The target is a peptidoglycan-binding domain-containing protein from Virgibacillus, and the binder is a small three-helix protein.

Target sequence: KTGNTTVGALIIGLQIELGIPNPVPTFGPATSRKFPGLAKQGKNEKPNNLIKILQGGFWCKGYNPGGFSGNFFEGTEKKVKEFESDVGIEPTGFVDSKLMKAILNTDGFRYNDKYPEYIRGVAFK

Starting binder, the first current lead: MSEKELKEELSKLFKELKEFPGFAETVIAIILEAIKDGDSDEVLLAKLRAFLKKKKKKKKKKR

The structures here are computed, and so is every effect: each rests on how a structure prediction model rates the modelled interface, and nothing has been measured.

## Round 1: F14W and F23I

What happens when two aromatic residues on the binder are exchanged at once? F14, on helix 1, packs against the target's I12 and I16. F23, at the start of helix 2, packs against I16 as well. The mutations are F14W, which enlarges the ring, and F23I, which removes one. How would you characterise their joint effect on binding?

Binding is predicted to suffer, so the starting design remains the current lead. W14 keeps I12 and I16 and adds the target's P23, but I23 has no steady contact, and the neighbouring E25 loses its hydrogen bond to N49. Perhaps the smaller I23 no longer fills the space beside I16, though the pair was never separated.

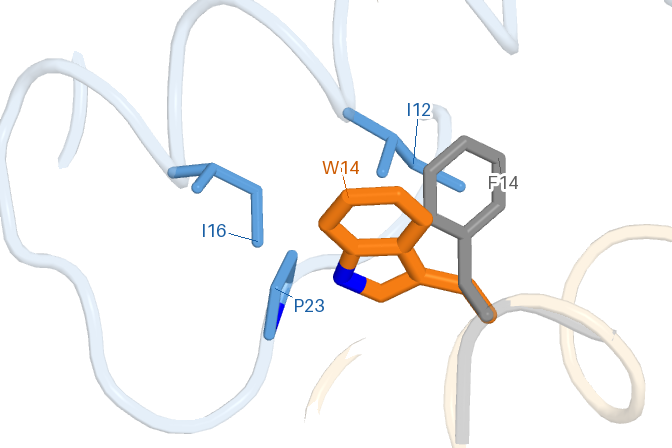
Close-up of F14W, with the old side chain gray, the new one orange and the target's I12, I16 and P23 blue. Each close-up shows one of several predicted models, with close polar atoms joined by dashes; a bond that most other predictions lack is treated as absent in the text.

## Round 2: L6K and E25Q

Now take one greasy residue and one charged one. L6, on helix 1, packs on the target's T5. E25, on helix 2, hydrogen-bonds to N49 and forms a salt bridge with K52. The mutations are L6K and E25Q. Can you tell whether they improve or worsen binding?

They improve it, according to the prediction, and both are carried into the new current lead. K6 still packs on T5. Q25 keeps the hydrogen bond to N49 but, having no charge, gives up the salt bridge. That loss would not be expected to help, so the listed contacts don't explain the gain, and we can't say which mutation earned it.

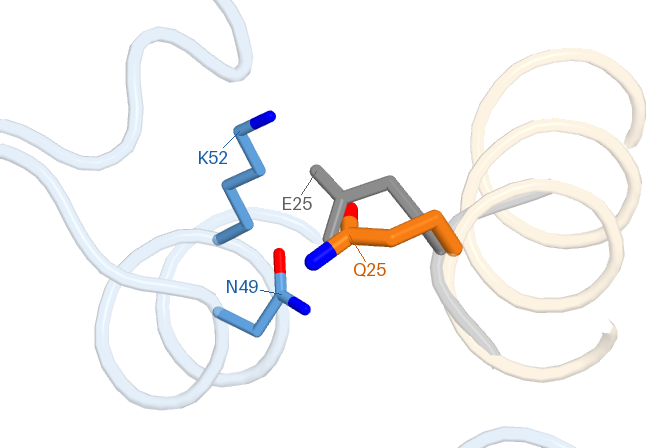
Close-up of E25Q beside the target's N49 and K52.

## Round 3: K15R, V27F and K60G

Can a residue that touches nothing be given something to do? K15 on helix 1, V27 on helix 2 and K60 far along helix 3 all lack steady target contacts. The mutations are K15R, V27F and K60G. Are they harmful or helpful?

Neither, apparently: predicted binding is about the same, and the current lead stays. F27 does reach the target's I12, while F14 gains P23 and I28 gains G13. R15 and G60 still touch nothing steadily. The larger ring at 27 probably explains its new contact, but extra contacts needn't bring a better prediction.

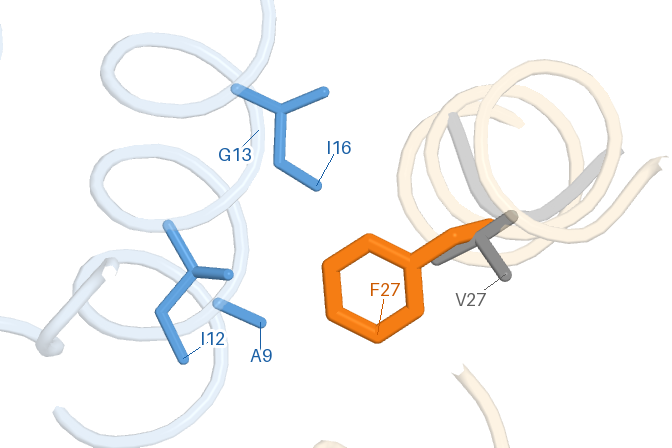
Close-up of V27F, with the target's A9, I12, G13 and I16.

## Round 4: K7M, K15R and I28L

What if a lysine at the edge becomes a flexible, greasy residue? K7, on helix 1, packs on P25 in a target loop. I28, on helix 2, packs on E17 and N49. K15 has no steady contact. The mutations are K7M, K15R and I28L. Do they affect how the binder binds?

They seem to: binding is predicted to improve, and all three mutations join the current lead. M7 packs on T5 as well as P25. L28 keeps N49 and exchanges E17 for I53. Elsewhere, L10 gains G8, I35 gains G56 and L45 gains T5. A plausible reason is that uncharged M7 suits the surface around P25 better than lysine, but L28 may deserve some of the credit.

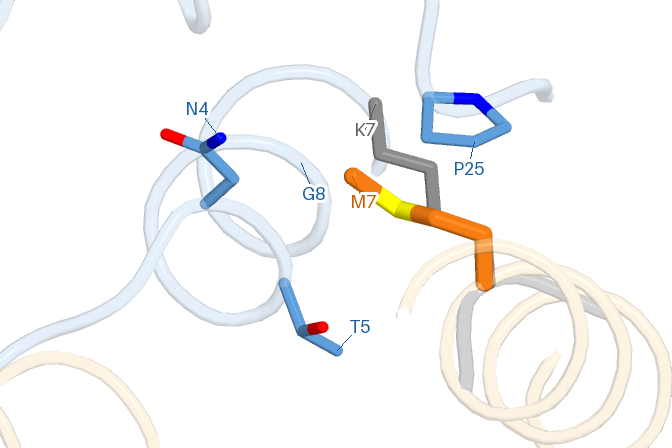
Close-up of K7M near the target's N4, T5, G8 and P25.

## Round 5: K36Y and L44V

Would an aromatic residue do better among aromatics? K36, near the end of helix 2, packs on the target's W59 and F68. L44, on helix 3, packs on T6. The mutations are K36Y and L44V. How would you characterise the effect?

Predicted binding is essentially unaltered, and the current lead stands. Y36 packs on the same W59 and F68, and V44 on the same T6. Since the partners are unchanged, both positions may simply tolerate either side chain, although two small opposing effects could also cancel.

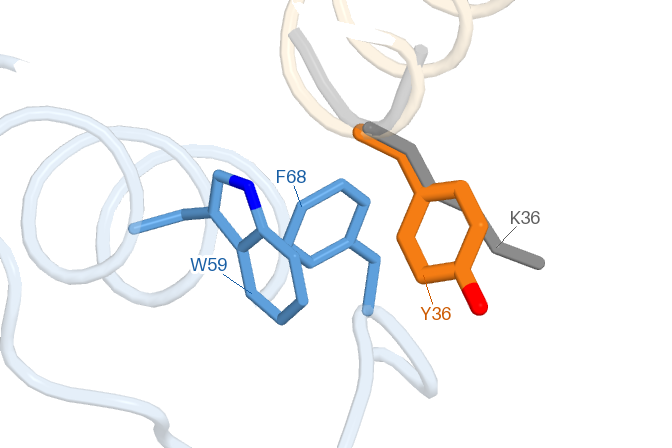
Close-up of K36Y against the target's W59 and F68.

## Round 6: Q25R and L32M

What does a positive charge do near K52? Q25 hydrogen-bonds to the target's N49. L32, further along helix 2, packs on K52 and F68. The mutations are Q25R and L32M. Do they improve or worsen binding?

They worsen it, by the model's reckoning, so neither is kept. R25 loses the hydrogen bond and finds no steady replacement, whereas M32 holds on to both K52 and F68. K36 also loses W59. Repulsion between R25 and the target's positive K52 is a reasonable suspect, but the round doesn't isolate it.

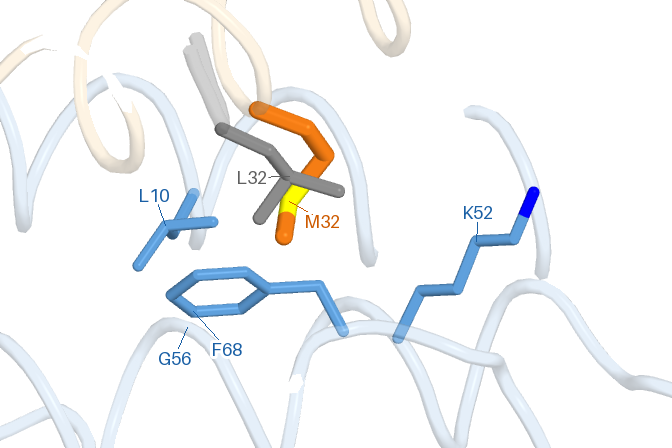
Close-up of L32M, with the target's L10, K52, G56 and F68.

## Round 7: V27F and G38D

Here V27F returns, this time on a different current lead. V27 still has no steady contact. Its partner is G38D, in the loop between helices 2 and 3, where G38 only brushes the target's K1 and T2. Is the pair harmful or helpful?

Helpful, apparently: binding is predicted to improve, and both mutations are carried forward. F27 packs on I12 and I16, and F14 adds P23. D38 hydrogen-bonds to W59, and its backbone pairs with that of K1. There are losses too: K18 releases the backbone of P21, Q25 releases N49, and L32 releases F68. The likely gain is a polar side chain where glycine had none, together with a ring against greasy isoleucines, but the shares are unknown.

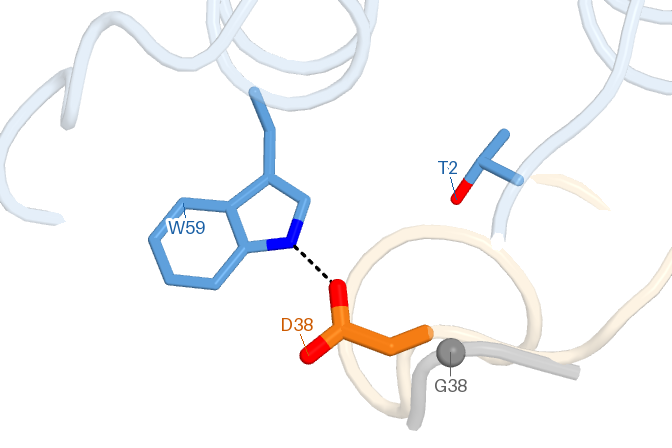
Close-up of G38D beside the target's T2 and W59.

## Round 8: E3F, F14L and F27Y

How particular are those two phenylalanines? F14 packs on the target's I12, I16 and P23, and F27 on I12 and I16. E3, near the start of helix 1, lightly meets N4 and T5. The mutations are E3F, F14L and F27Y. Do they affect how the binder binds?

They seem to: binding is predicted to weaken, and the current lead is untouched. F3 packs on N4. L14 keeps I12 and P23 but loses I16. Y27 hydrogen-bonds to the backbone of A9 and packs on A9, I12, G13 and I16, so it looks busier than before. L10 loses G8. The missing ring at 14 may be the cost, but that remains a guess among three mutations.

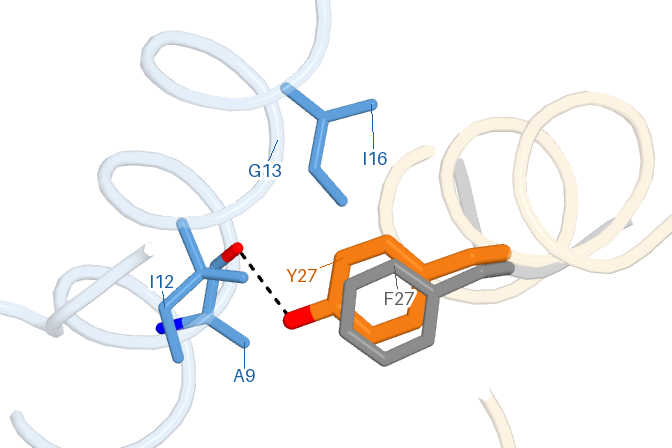
Close-up of F27Y with the target's A9, I12, G13 and I16.

## Round 9: K18I, E33S and D39E

What about the margins? K18, on helix 1, grazes the target's N22. E33, on helix 2, makes no steady contact. D39, in the loop, grazes K1 and T2. The mutations are K18I, E33S and D39E. How would you characterise the effect?

Predicted binding is unaltered, and the current lead stays. I18 loses even the light touch on N22, S33 remains without a partner, and E39 grazes the same two residues. With so little contact at stake, a quiet result is unsurprising.

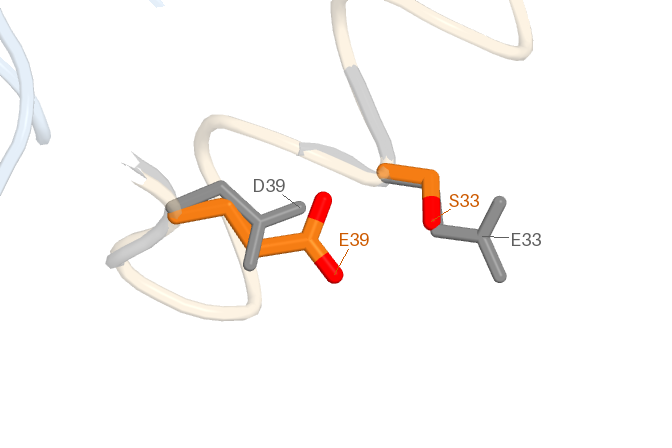
Close-up of D39E and E33S, with no target residue close enough to be drawn.

## Round 10: S11T and K58I

Does one extra methyl group matter at the rim? S11, on helix 1, lightly touches the target's P25. K58, on helix 3, has no steady contact. The mutations are S11T and K58I. Do they improve or worsen binding?

Neither; the prediction looks neutral, and the current lead is kept. T11 touches P25 as lightly as serine did, and I58 finds no partner. Threonine is a modest change from serine, which fits the result.

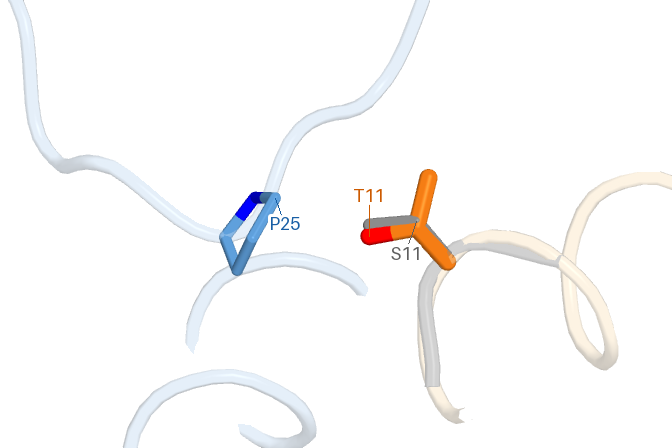
Close-up of S11T near the target's P25.

## Round 11: S11T, A24G and E33S

S11T and E33S are now joined by A24G. A24 sits on helix 2, lightly touching the target's I16. S11 still only touches P25, and E33 nothing steadily. Is this trio harmful or helpful?

Harmful, apparently: predicted binding is worse, and the current lead remains. G24 loses its touch on I16, and F27 loses I16 too, while L45 gains T5. T11 and S33 change little. Because S11T and E33S each sat in an earlier neutral round, suspicion falls on A24G. Glycine generally makes a helix more flexible, which could disturb its neighbours.

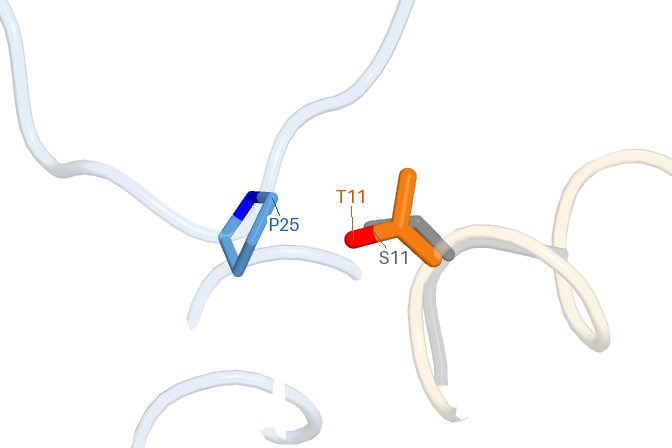
Close-up of S11T, again with the target's P25.

## Round 12: D39E and K58I

Does lengthening an acidic side chain matter? D39, in the loop, grazes the target's K1 and T2, while K58, on helix 3, touches nothing steadily. The mutations are D39E and K58I. Do they affect how the binder binds?

They don't appear to: predicted binding is about the same, and the current lead holds. E39 keeps both the charge and the light touches, and I58 stays without a partner. I35 loses F68, evidently without much consequence.

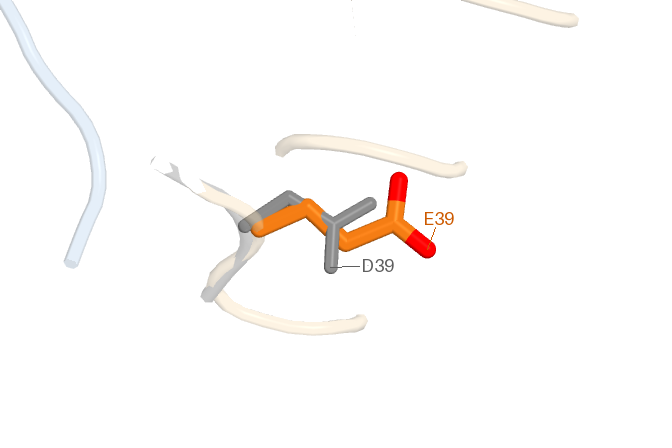
Close-up of D39E, where no target residue is near enough to be drawn.

## Round 13: S11T and A29D

Can helix 2 accept a charge on a side that doesn't meet the target? A29 has no steady contact, and S11 has its light touch on P25. The mutations are S11T and A29D. How would you characterise the effect?

Binding is predicted to be unaltered, so the current lead stays. D29 touches nothing steadily, and T11 still brushes P25. Q25 regains its hydrogen bond to N49, while L10 loses G8 and I35 loses F68. Those shifts may offset one another.

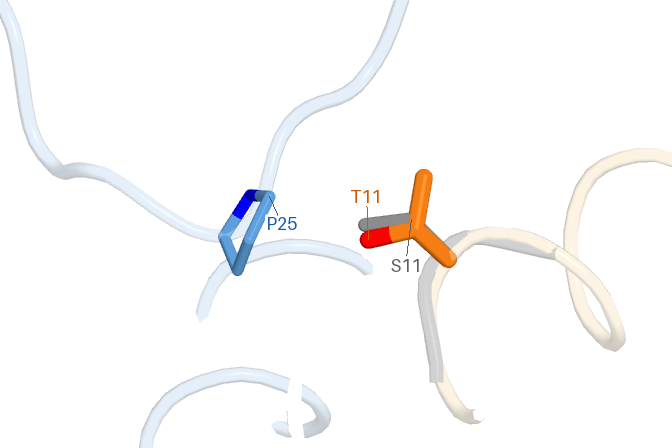
Close-up of S11T beside the target's P25.

## Round 14: K47Q and K61P

And helix 3, away from the target? K47 and K61 both lack steady contacts. The mutations are K47Q, which removes a charge, and K61P, which puts a proline near the chain's end. Do they improve or worsen binding?

Neither; it looks neutral in the prediction, and the current lead is unchanged. Q47 and P61 make no steady contacts either, and I35 again loses F68. Distance from the target is probably reason enough.

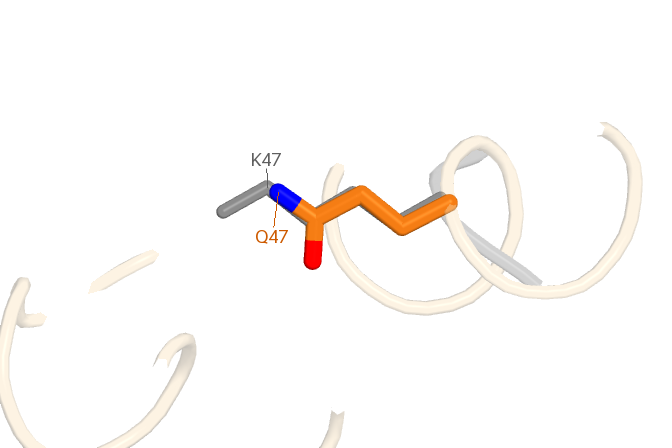
Close-up of K47Q, with no target residue close enough to be drawn.

## Round 15: K6Q, A24V and L32Q

What if a greasy contact turns polar? L32, on helix 2, packs on the target's K52. K6 packs on T5, and A24 lightly touches I16. The mutations are K6Q, A24V and L32Q. Are they harmful or helpful?

Harmful, apparently, and by a large margin: predicted binding is far worse, and the current lead stays. Yet Q6 adds a hydrogen bond to T5, V24 packs on I16, and Q32 packs on F68 in place of K52. E3, F27 and I35 gain N4, G13 and T2 respectively. Against that, F27 loses I16 and D38 loses W59. Polar Q32 in a mostly greasy stretch may be part of the trouble, but the contacts don't account for so large a fall.

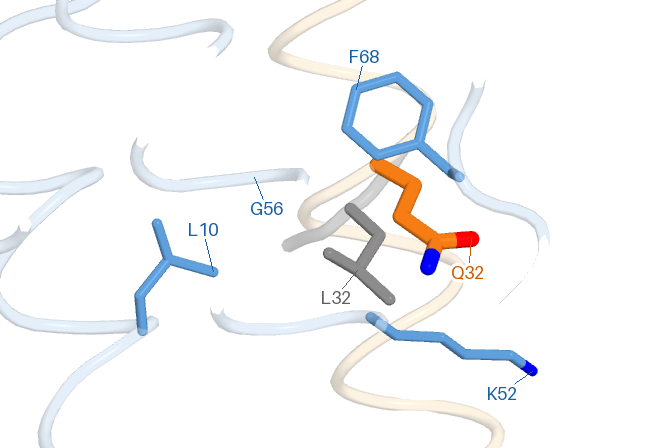
Close-up of L32Q with the target's L10, K52, G56 and F68.

## Round 16: K12R and D39E

Does it matter which positive residue sits at 12? K12, on helix 1, has no steady contact, and D39 grazes K1 and T2. The mutations are K12R and D39E. Do they affect how the binder binds?

They don't appear to: predicted binding is about the same. R12 still touches nothing steadily, and E39 grazes the same residues. Both swaps preserve charge, which fits the quiet result.

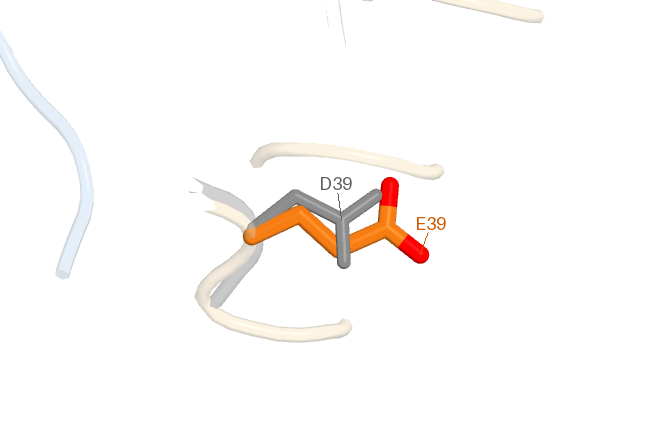
Close-up of D39E, with no target residue near enough to be drawn.

## What this target wants from a binder

The best design overall is therefore the current lead from round 7, predicted to be far better than the start. It carries L6K, K7M, K15R, E25Q, V27F, I28L and G38D.

Final binder: MSEKEKMEELSKLFRELKEFPGFAQTFLAIILEAIKDDDSDEVLLAKLRAFLKKKKKKKKKKR

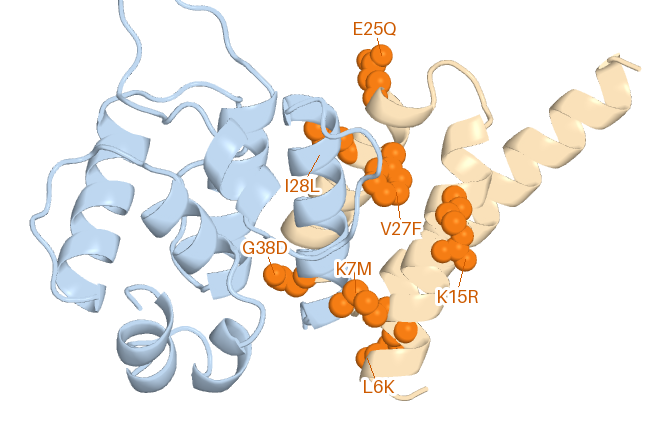
The whole final complex, target pale blue and binder pale orange, with the side chains that differ from the start as orange spheres.

What do the predictions favor? Mostly greasy side chains along helices 1 and 2. Phenylalanines at 14, 23 and 27 meet the target's I12 and I16; every replacement tried at 14 or 23, and tyrosine at 27, came in a losing round, always with company. M7 meets T5 and P25, L28 meets N49 and I53, and L32 meets K52. Keep 32 greasy, and be wary even of methionine there. L10, I31 and I35 fill the middle and were never changed.

Polar groups belong at the edges: D38 by K1 and W59, and D41, also never changed, by G3, N4, T5 and T6. K6 suits T5 in the best design. At 25, glutamine is the safer choice than arginine near K52. Alanine is favored at 24, since glycine and valine both appeared in losing rounds.

Where is there freedom? Positions 36 and 44 accepted the swaps tried, as did 11 and 39 at the rim and several residues facing away from the target. Spend the effort where the side chains meet the target.